# Mutating an antibody Fv against proteic killer suppression protein

The target was proteic killer suppression protein from Bacillota, or possibly one domain of it.

Target sequence: MIVVIKNKKLEKIINDRNKLIRKYGPENAKLIIRRLNELKAADSLGIIVEYRIGRCHSLSGDLNGKYALDLDHPDRLIIKPVFEANTDFSKLDLYEVKEVIIEEVKDYHD

Starting Fv, numbered sequentially along each chain: VH: EVQLVESGGGLVQPGGSLRLSCAASGYTFSRFAIHWVRQAPGKGLEWIGGIIPVDGTPIFSPKFKGRFTISADTSKNTAYLQMNSLRAEDTAVYYCARRYNERPLDYWGQGTLVTVSS VL: DIQMTQSPSSLSASVGDRVTITCRASSSIYDSFLHWYQQKPGKAPKLLIYSASKLQSGVPSRFSGSRSGTDFTLTISSLQPEDFATYYCQQDYQPFTFGQGTKVEIK

Backbone model:
């Protein structure tokens, strides 16, 4: 599936192994690359969620409509599915989601 | 109306093989995972494995990998459980159930009984 | 693998009683991974609660789910005659695992 990185700063870090390790540490650097490859290899977000790749699950509250994949605990990779603007999230077909945005690496406290 | 109907159960000898079918109707078959769950008489539920028909790659409980295989035929709206090297402890009712992503097993078939006995 | 330890294994209760069933995960899981099912004799399981606390469509509001740490709880606030059944929790990280079941019987 198509994987887009939200901003140029994050993209530069992810595309440079030394910067990636320096920013997030060696275990997170390894896991971020693994998650990117897993996302790219899957035909849709539905496959990622169904098989719990990276323990993928939907988020709520301020992150409603976004998904998390596990990194090195307590960190998570936050992704956003790309939809048509009028999508009703309660009727969402994740097997139609062919593109995701990598938004951030976030510390998990819940 | 969503329906799942299991078939192919019956009596089989130890060491034998059997193929179960799960015929689906009333929804877009290719877009929902099908999972197989069994229940021995008087016992609890045990997950066997599942498949996403549009993907075609099954997942398995480690207990059953190597003896059981799972496949789907989207042209027939049917999933299959192939069971090999059957043992007496495989005697159970076998259910298929539908799953969609974070939604759990929301529709189940009626089950089909497999009896492994001499 | 994540083991789901369900307690009690059985209980006897009267119509109108409050019933509580607990399911403990052997390691931390997300709420979205935990589901509850009801099964009556000779029938397939029926989904009651998904994602720890979300009520499935058509399920009466006397059923509720909650969590404290690794302990997940199913509560029936006022037991009805049709609620005498066996209840299972299930987690859906691979491999999927079910609790052993809790049989709710008429006292």
């Amino acid at each position: 599936m198509i994987v887009v990185i939200k901003n140029k700063k994050l993209e530069k870090i992810i595309n440079d192994r030394n910067k990636l390790i320096r920013k997030y540490g060696p275990e997170n650097a390894k896991l971020i690359i693994r998650r990117l490859n897993e996302l790219k290899a899957a035909d849709s977000l539905g496959i990622i969620v169904e098989y719990r790749i990276g323990r993928c699950h939907s988020l709520s509250g301020d992150l409603n409509g976004k998904y998390a994949l596990d990194l090195d605990h307590p960190d998570r990779l936050i992704i956003k599915p790309v939809f048509e603007a009028n999508t009703d999230f309660s009727k969402l077909d994740l097997y139609e989601v062919k593109e995701v945005i990598i938004e951030e690496v976030k510390d998990y406290h819940d | 109306e969503v329906q799942l109907v299991e078939s192919g159960g019956g009596l089989v000898q130890p060491g034998g093989s059997l193929r179960l079918s799960c015929a689906a109707s009333g929804y877009t078959f290719s877009r929902f995972a099908i999972h197989w769950v069994r229940q021995a008489p008087g016992k609890g539920l045990e997950w066997i494995g599942g498949i996403i028909p549009v993907d075609g790659t099954p997942i398995f409980s480690p207990k059953f990998k190597g003896r059981f295989t799972i496949s789907a035929d989207t042209s027939k709206n049917t999933a299959y459980l192939q069971m090999n090297s059957l043992r007496a402890e495989d005697t159970a009712v076998y259910y298929c159930a539908r799953r969609y992503n974070e939604r759990p097993l929301d529709y189940w078939g009626q089950g089909t009984l497999v009896t492994v006995s001499s | 693998d994540i083991q789901m330890t369900q307690s009690p294994s059985s209980l006897s209760a009267s119509v109108g009683d409050r019933v509580t069933i607990t399911c403990r995960a052997s390691s931390s899981i997300y709420d979205s991974f935990l589901h509850w099912y009801q099964q009556k004799p000779g029938k397939a399981p029926k989904l009651l609660i998904y994602s720890a606390s979300k009520l499935q469509s058509g399920v009466p509001s006397r059923f509720s789910g909650s969590r404290s740490g690794t302990d997940f709880t199913l509560t029936i606030s006022s037991l009805q005659p049709e609620d005498f059944a066996t209840y299972y929790c299930q987690q859906d990280y691979q491999p999927f695992t079910f609790g052993q079941g809790t049989k709710v019987e008429i006292k």

All structures were modeled, and the effects on binding are estimates that no experiment has tested.

## 1. Heavy Glu102 to Tyr

Heavy Glu102, in CDR-H3, formed a salt bridge with target Arg52, hydrogen-bonded to target Ser58 and lay against target Val49 and His57. Following its mutation to Tyr, the complex showed severely impaired predicted binding, so the starting design remained the reference.

Tyr found no stable contact, and neighboring heavy Tyr100 and Asn101 lost hydrogen bonds. A bulky, neutral ring probably could not replace a carboxylate beside arginine.

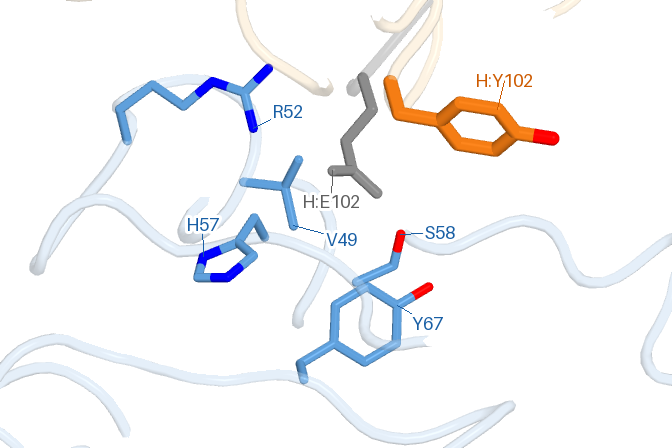
Heavy Glu102 (gray) to Tyr (orange), with target Val49, Arg52, His57 and Ser58 (blue). Dashes in these pictures mark polar contacts in a single prediction; the discussion ignores those that don't recur across predictions.

## 2. Heavy Asn101 to Phe

In CDR-H3, heavy Asn101 hydrogen-bonded to target Gly46 and Glu50 and touched target Val49 and Leu94. Mutating it to Phe was predicted to make little difference to binding, and the reference stood.

The ring covered target Gly46, Val49, Leu94 and Tyr95, but hydrogen bonds disappeared here and at heavy Tyr100. Added packing may have balanced those losses.

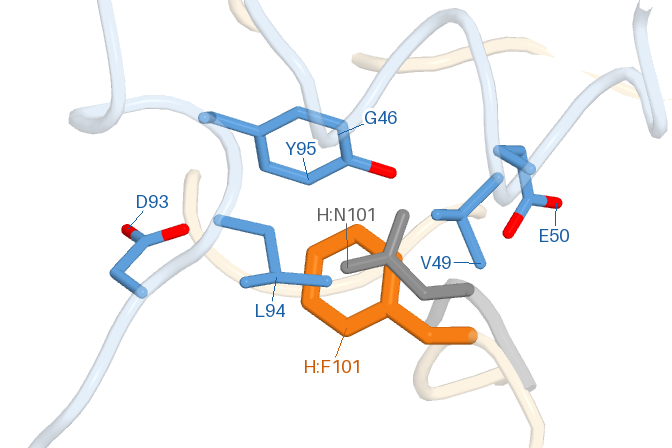
Heavy Asn101 to Phe, with target Gly46, Val49, Leu94 and Tyr95.

## 3. Heavy Ile52 to Ala, Asp55 to Gly and Asn101 to Phe

This variant combined heavy Phe101 with two CDR-H2 mutations. Heavy Ile52 had touched target Ile47, Glu50, Tyr51 and Tyr95, while heavy Asp55 rested on target Ile47. Due to the three mutations, the predicted interaction was reinforced, and the variant became the reference.

Heavy Ala52 kept the backbone hydrogen bond to target Tyr51, heavy Pro53 reached target Tyr95, and heavy Phe101 packed while retaining the backbone bond to target Glu50. Smaller side chains may have let CDR-H2 settle better, although this variant isolated no single mutation.

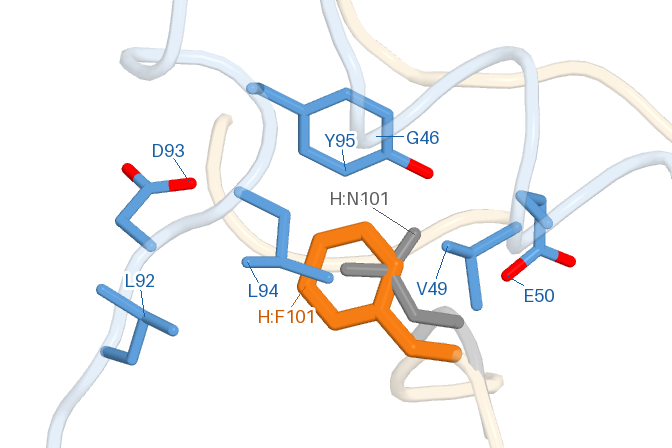
Heavy Asn101 to Phe, with target Gly46, Val49, Glu50, Leu94 and Tyr95.

## 4. Heavy Gly55 to Leu

Heavy Gly55 only grazed target Asp43 and Ile47. Next to the reference, the Leu variant was predicted to bind about equally well and was not kept.

Leu reached target Ile47, Tyr51 and Tyr95, but heavy His35 and Ala52 lost their respective hydrogen bonds to target Glu50 and Tyr51. The hydrophobic gain apparently came at a similar polar cost.

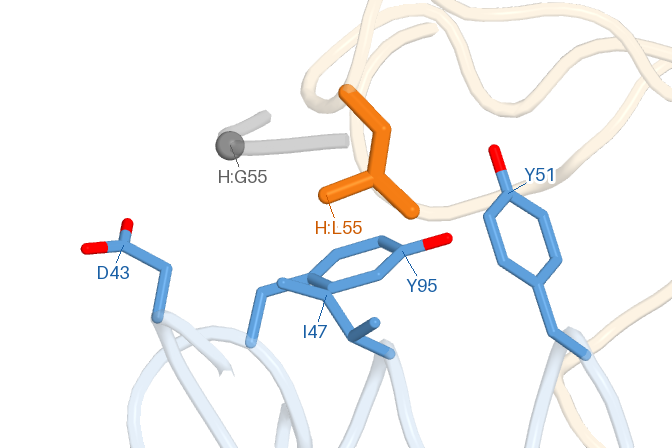
Heavy Gly55 to Leu, with target Asp43, Ile47, Tyr51 and Tyr95.

## 5. Heavy Ala52 to Tyr, heavy Glu102 to Gln and light Phe96 to Asn

Heavy Ala52 sat against target Tyr51 and Tyr95, heavy Glu102 paired with target Arg52, and light Phe96 in CDR-L3 brushed target Glu50. The computed effect of mutating all three was a large impairment, and the reference stayed.

The binder shifted. Heavy Tyr52 met target Ile47, Tyr51 and Ile53, while the other new residues held no lasting contact. Added bulk and lost charge were both plausible causes.

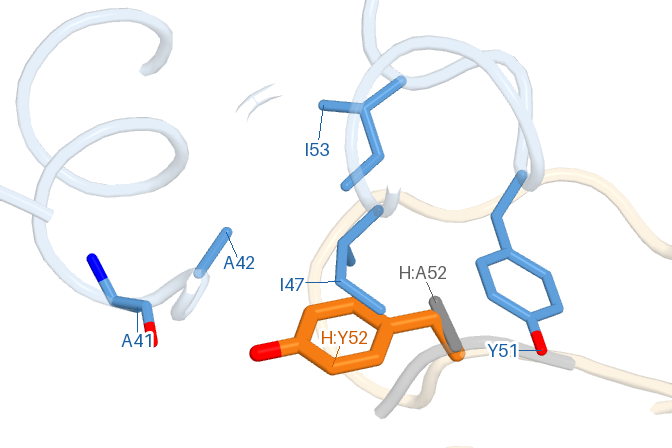
Heavy Ala52 to Tyr, with the old binder laid onto the new pose beside target Ile47, Tyr51 and Ile53.

## 6. Heavy Glu102 to Gly

This mutation removed the side chain that engaged target Arg52 and Ser58. Once Gly was introduced, the modeled interaction weakened sharply, and the variant was dropped.

Gly offered only a backbone hydrogen bond to target Arg52, and heavy Ala52 and light Ser32 lost backbone bonds to the target. Since both large and tiny replacements fared badly, the missing carboxylate was the likely problem.

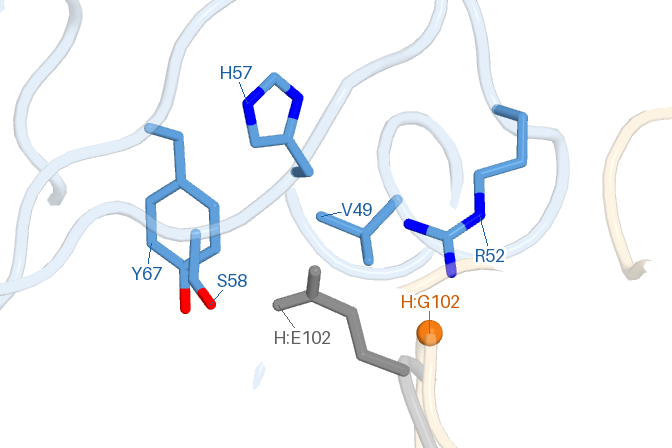
Heavy Glu102 to Gly, with target Val49, Arg52, His57 and Ser58.

## 7. Heavy Gly55 to Asp, Tyr100 to Val and Phe101 to Ile

Heavy Gly55 lay near target Ile47, heavy Tyr100 hydrogen-bonded to the backbone of target Leu92, and heavy Phe101 covered the patch around target Leu94. Following these mutations, the complex showed impaired predicted binding, and none was kept.

Asp touched target Ile47 and Ile covered the same patch, but Val disengaged and heavy Glu102 lost its salt bridge. Adjacent beta-branched residues may have distorted CDR-H3, though the effects could not be separated.

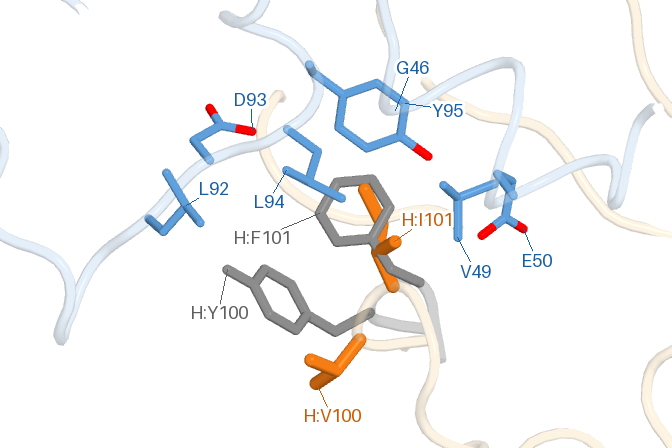
Heavy Tyr100 to Val and Phe101 to Ile, with target Val49, Leu92, Leu94 and Tyr95.

## 8. Heavy Ala33 to Gly

Heavy Ala33, in CDR-H1, rested against target Glu50. Mutating it to Gly was predicted to impair binding, so Ala stayed.

Gly scarcely reached target Glu50 and Tyr95. Removing the methyl group likely left a gap or loosened the loop.

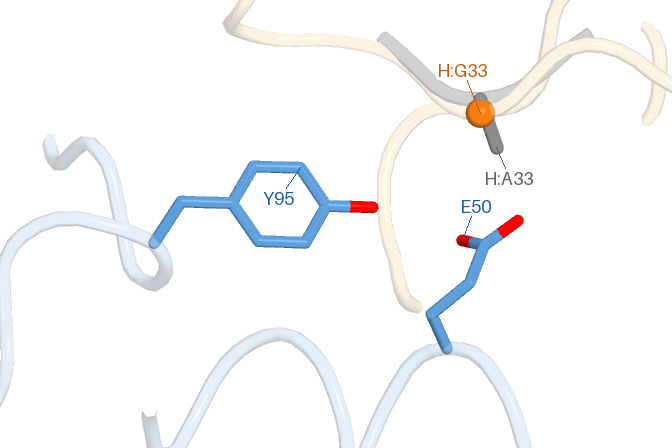
Heavy Ala33 to Gly, with target Glu50 and Tyr95.

## 9. Heavy Phe101 to Asn

This reversion removed the ring lying on target Gly46, Val49, Leu94 and Tyr95. Next to the reference, the Asn variant was expected to bind about equally well, and Phe was retained.

Asn touched only target Leu94, while heavy Arg31 gained a hydrogen bond to the backbone of target Lys91. The tie suggested that variant 3 owed its gain mainly to the CDR-H2 mutations.

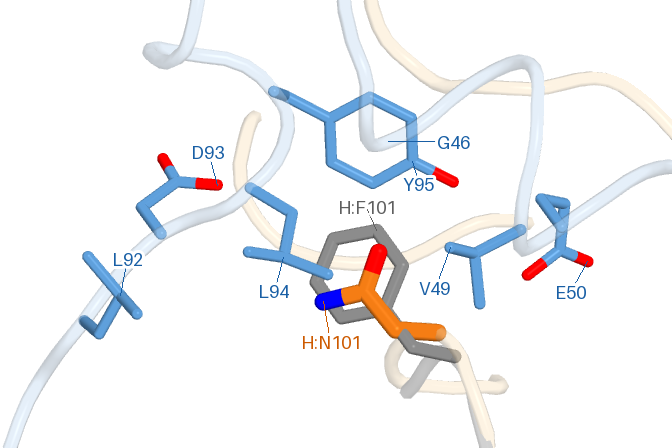
Heavy Phe101 to Asn, with target Gly46, Val49, Leu94 and Tyr95.

## 10. Heavy Gly50 to Lys

Heavy Gly50, in CDR-H2, made only glancing contact with target Tyr51. For predicted binding, Lys here was a wash, and it was not adopted.

Lys formed a salt bridge and a hydrogen bond with target Glu50, but light Gln94 lost its bond to target Tyr51. That loss, plus the cost of burying a charge, may have canceled the gain.

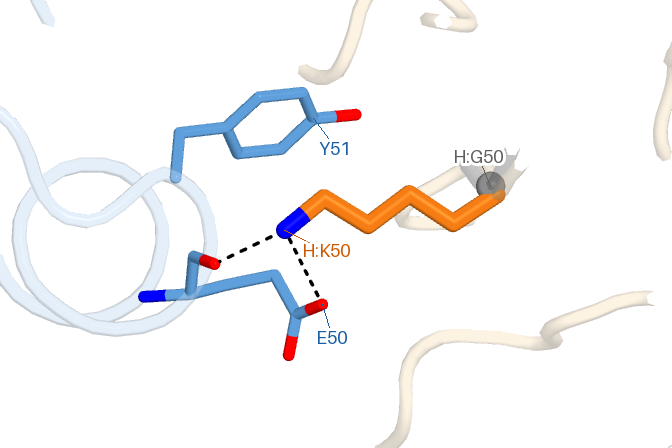
Heavy Gly50 to Lys, with target Glu50 and Tyr51.

## 11. Heavy Arg99 to Asn

Heavy Arg99, in CDR-H3, formed a salt bridge with target Glu50 but sat near the positive target Arg52. The mutation to Asn left the predicted interaction essentially undisturbed, and Arg stayed.

Asn hydrogen-bonded to target Glu50 and packed against it. Relief of charge repulsion may have compensated for the missing salt bridge.

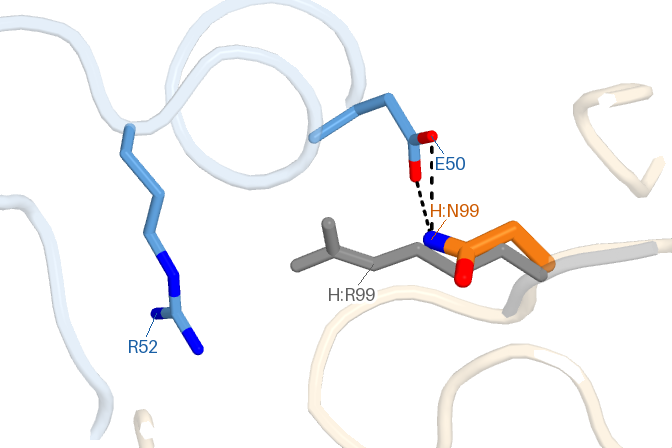
Heavy Arg99 to Asn, with target Glu50 and Arg52.

## 12. Light Ser28 to Gly

Light Ser28, in CDR-L1, hydrogen-bonded to target Arg55 through its own backbone. Once Gly was introduced, the modeled interaction persisted largely unaltered, and the reference stood.

Gly made the same bond, suggesting that the serine side chain contributed little.

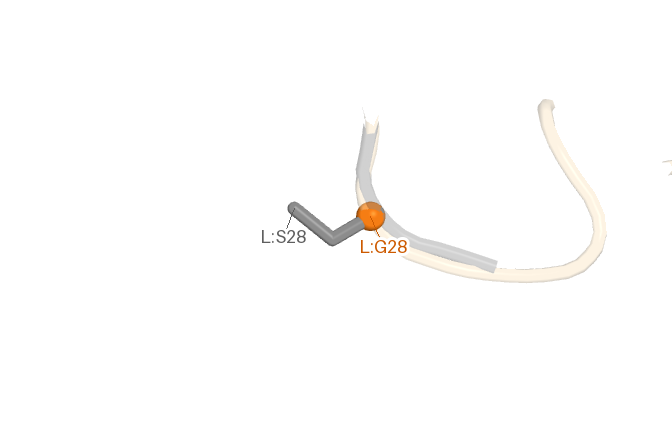
Light Ser28 to Gly, with no target residue close enough to draw.

## 13. Heavy Glu102 to Leu

Leu put a nonpolar side chain of similar size where heavy Glu102 met target Val49, Arg52, His57 and Ser58. Following this mutation, the complex showed impaired predicted binding, and Glu was kept.

Leu merely skimmed target Ser58. Size alone apparently could not substitute for charge and hydrogen bonding.

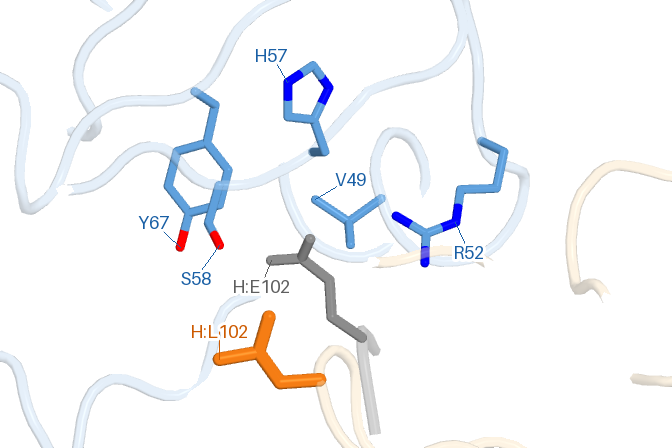
Heavy Glu102 to Leu, with target Val49, Arg52, His57 and Ser58.

## 14. Heavy Arg103 to Tyr

Heavy Arg103, in CDR-H3, had no consistent contact with the target. Mutating it to Tyr was predicted to improve binding, and this variant became the reference.

Tyr made no consistent contact either, so the contacts did not explain the gain. A better-supported loop or less positive charge near the target's arginines were possibilities.

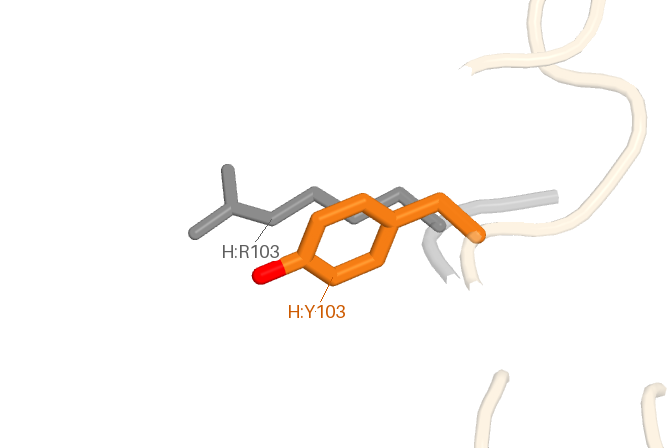
Heavy Arg103 to Tyr, with no target residue close enough to draw.

## 15. Light Phe33 to Arg, Asp92 to Asn and Phe96 to Leu

Light Phe33, in CDR-L1, lay against target Arg52 and Arg55. In CDR-L3, light Asp92 formed a salt bridge with target Arg52, and light Phe96 brushed target Glu50. The expected result of the three mutations was a severe impairment, and they were discarded.

The variant could not be placed reliably on the target, leaving its contacts unknown. Adding a positive charge and removing a negative one beside two arginines plausibly caused repulsion.

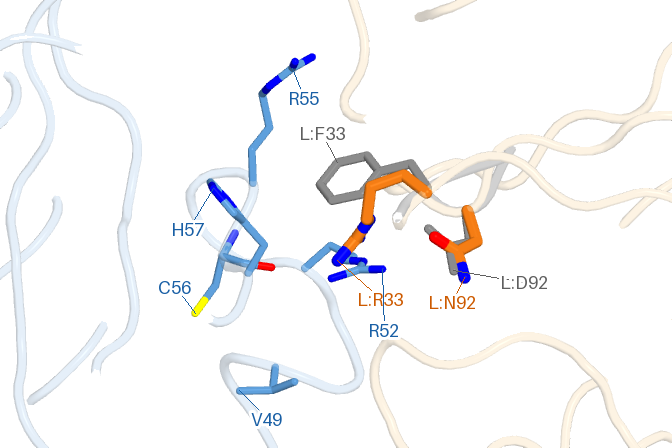
Light Phe33 to Arg and Asp92 to Asn, laid onto the earlier pose beside target Arg52 and Arg55.

## 16. Light Tyr93 to Ala

Light Tyr93, in CDR-L3, leaned on target Arg52 and Arg55. Once Ala was introduced, the modeled interaction strengthened, and the variant became the reference.

Ala had no stable target contact, while heavy Arg31 gained a hydrogen bond to the backbone of target Lys91. That bond had also appeared in variants 9 and 11 without net benefit, so the contacts explained little. The ring may have crowded the arginines.

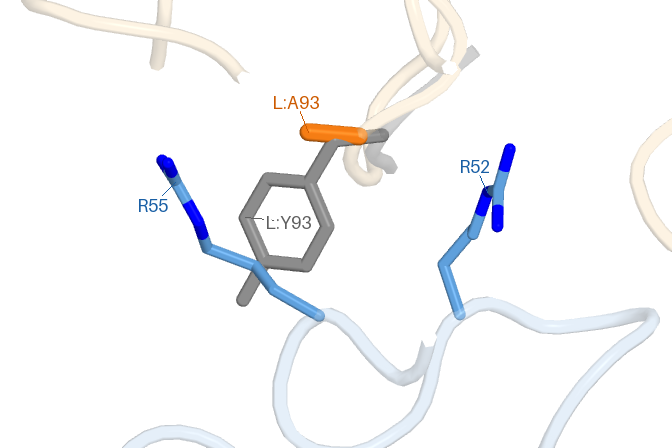
Light Tyr93 to Ala, with target Arg52 and Arg55.

## 17. Heavy Phe101 to Ile

Heavy Phe101 now touched target Gly46, Leu94 and Tyr95, and its backbone hydrogen-bonded to target Glu50. Due to the mutation to Ile, the predicted interaction was undermined, and Phe stayed.

Ile packed similarly but lacked the backbone bond, and heavy Glu102 and light Ser32 each lost a contact with target Arg52. Asn had lost that backbone bond harmlessly in variant 9, so loop strain from beta-branching seemed the likelier cause.

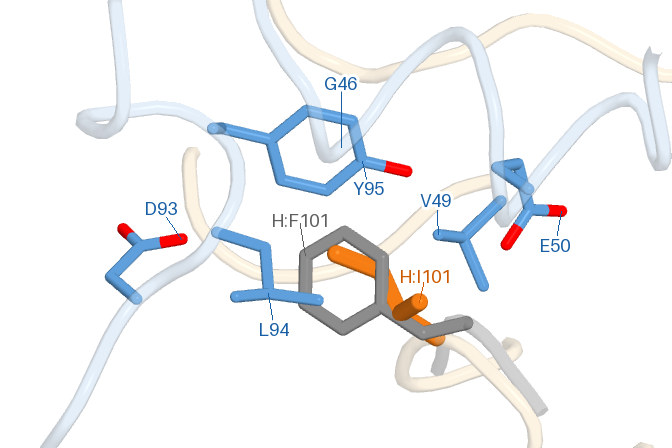
Heavy Phe101 to Ile, with target Gly46, Glu50, Leu94 and Tyr95.

## The final design and what the target wants

Variant 16 was the best overall and was predicted to bind far better than the start. It carried heavy Ile52 to Ala, Asp55 to Gly, Asn101 to Phe and Arg103 to Tyr, plus light Tyr93 to Ala.

Final sequence: VH: EVQLVESGGGLVQPGGSLRLSCAASGYTFSRFAIHWVRQAPGKGLEWIGGIAPVGGTPIFSPKFKGRFTISADTSKNTAYLQMNSLRAEDTAVYYCARRYFEYPLDYWGQGTLVTVSS VL: DIQMTQSPSSLSASVGDRVTITCRASSSIYDSFLHWYQQKPGKAPKLLIYSASKLQSGVPSRFSGSRSGTDFTLTISSLQPEDFATYYCQQDAQPFTFGQGTKVEIK

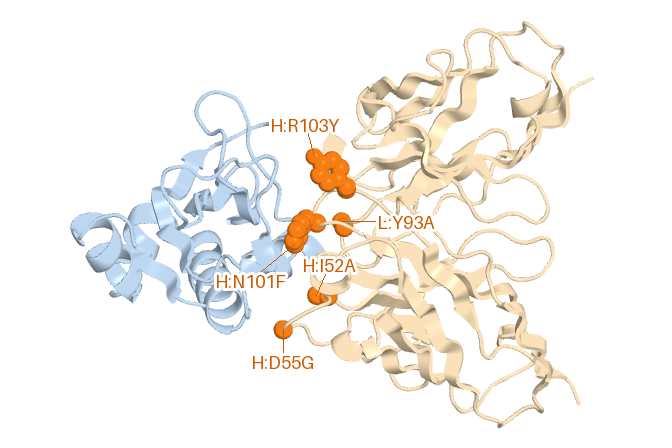
The final complex, with the target pale blue, the binder pale orange and mutated side chains as orange spheres.

The predictions favored acidic and aromatic partners around target Arg52 and Arg55. Heavy Glu102 was the clearest requirement, since Tyr, Gly and Leu all fared worse. Light Asp92, Phe33 and Tyr30 supported this region, though none was tested alone.

Around target Glu50, Tyr51 and Tyr95, the predictions favored Ala over Gly at heavy 33, a hydrogen-bond donor at heavy 99 and, as a pair, small residues at heavy 52 and 55, although 55 also tolerated Leu. Heavy 101 accepted Phe or Asn. Away from direct contact, Tyr was preferred at heavy 103 and Ala at light 93.

The predictions argued against removing the acid at heavy 102, placing Ile at heavy 101 and, on evidence from combined mutations only, adding bulk at heavy 52 or positive charge facing the target's arginines.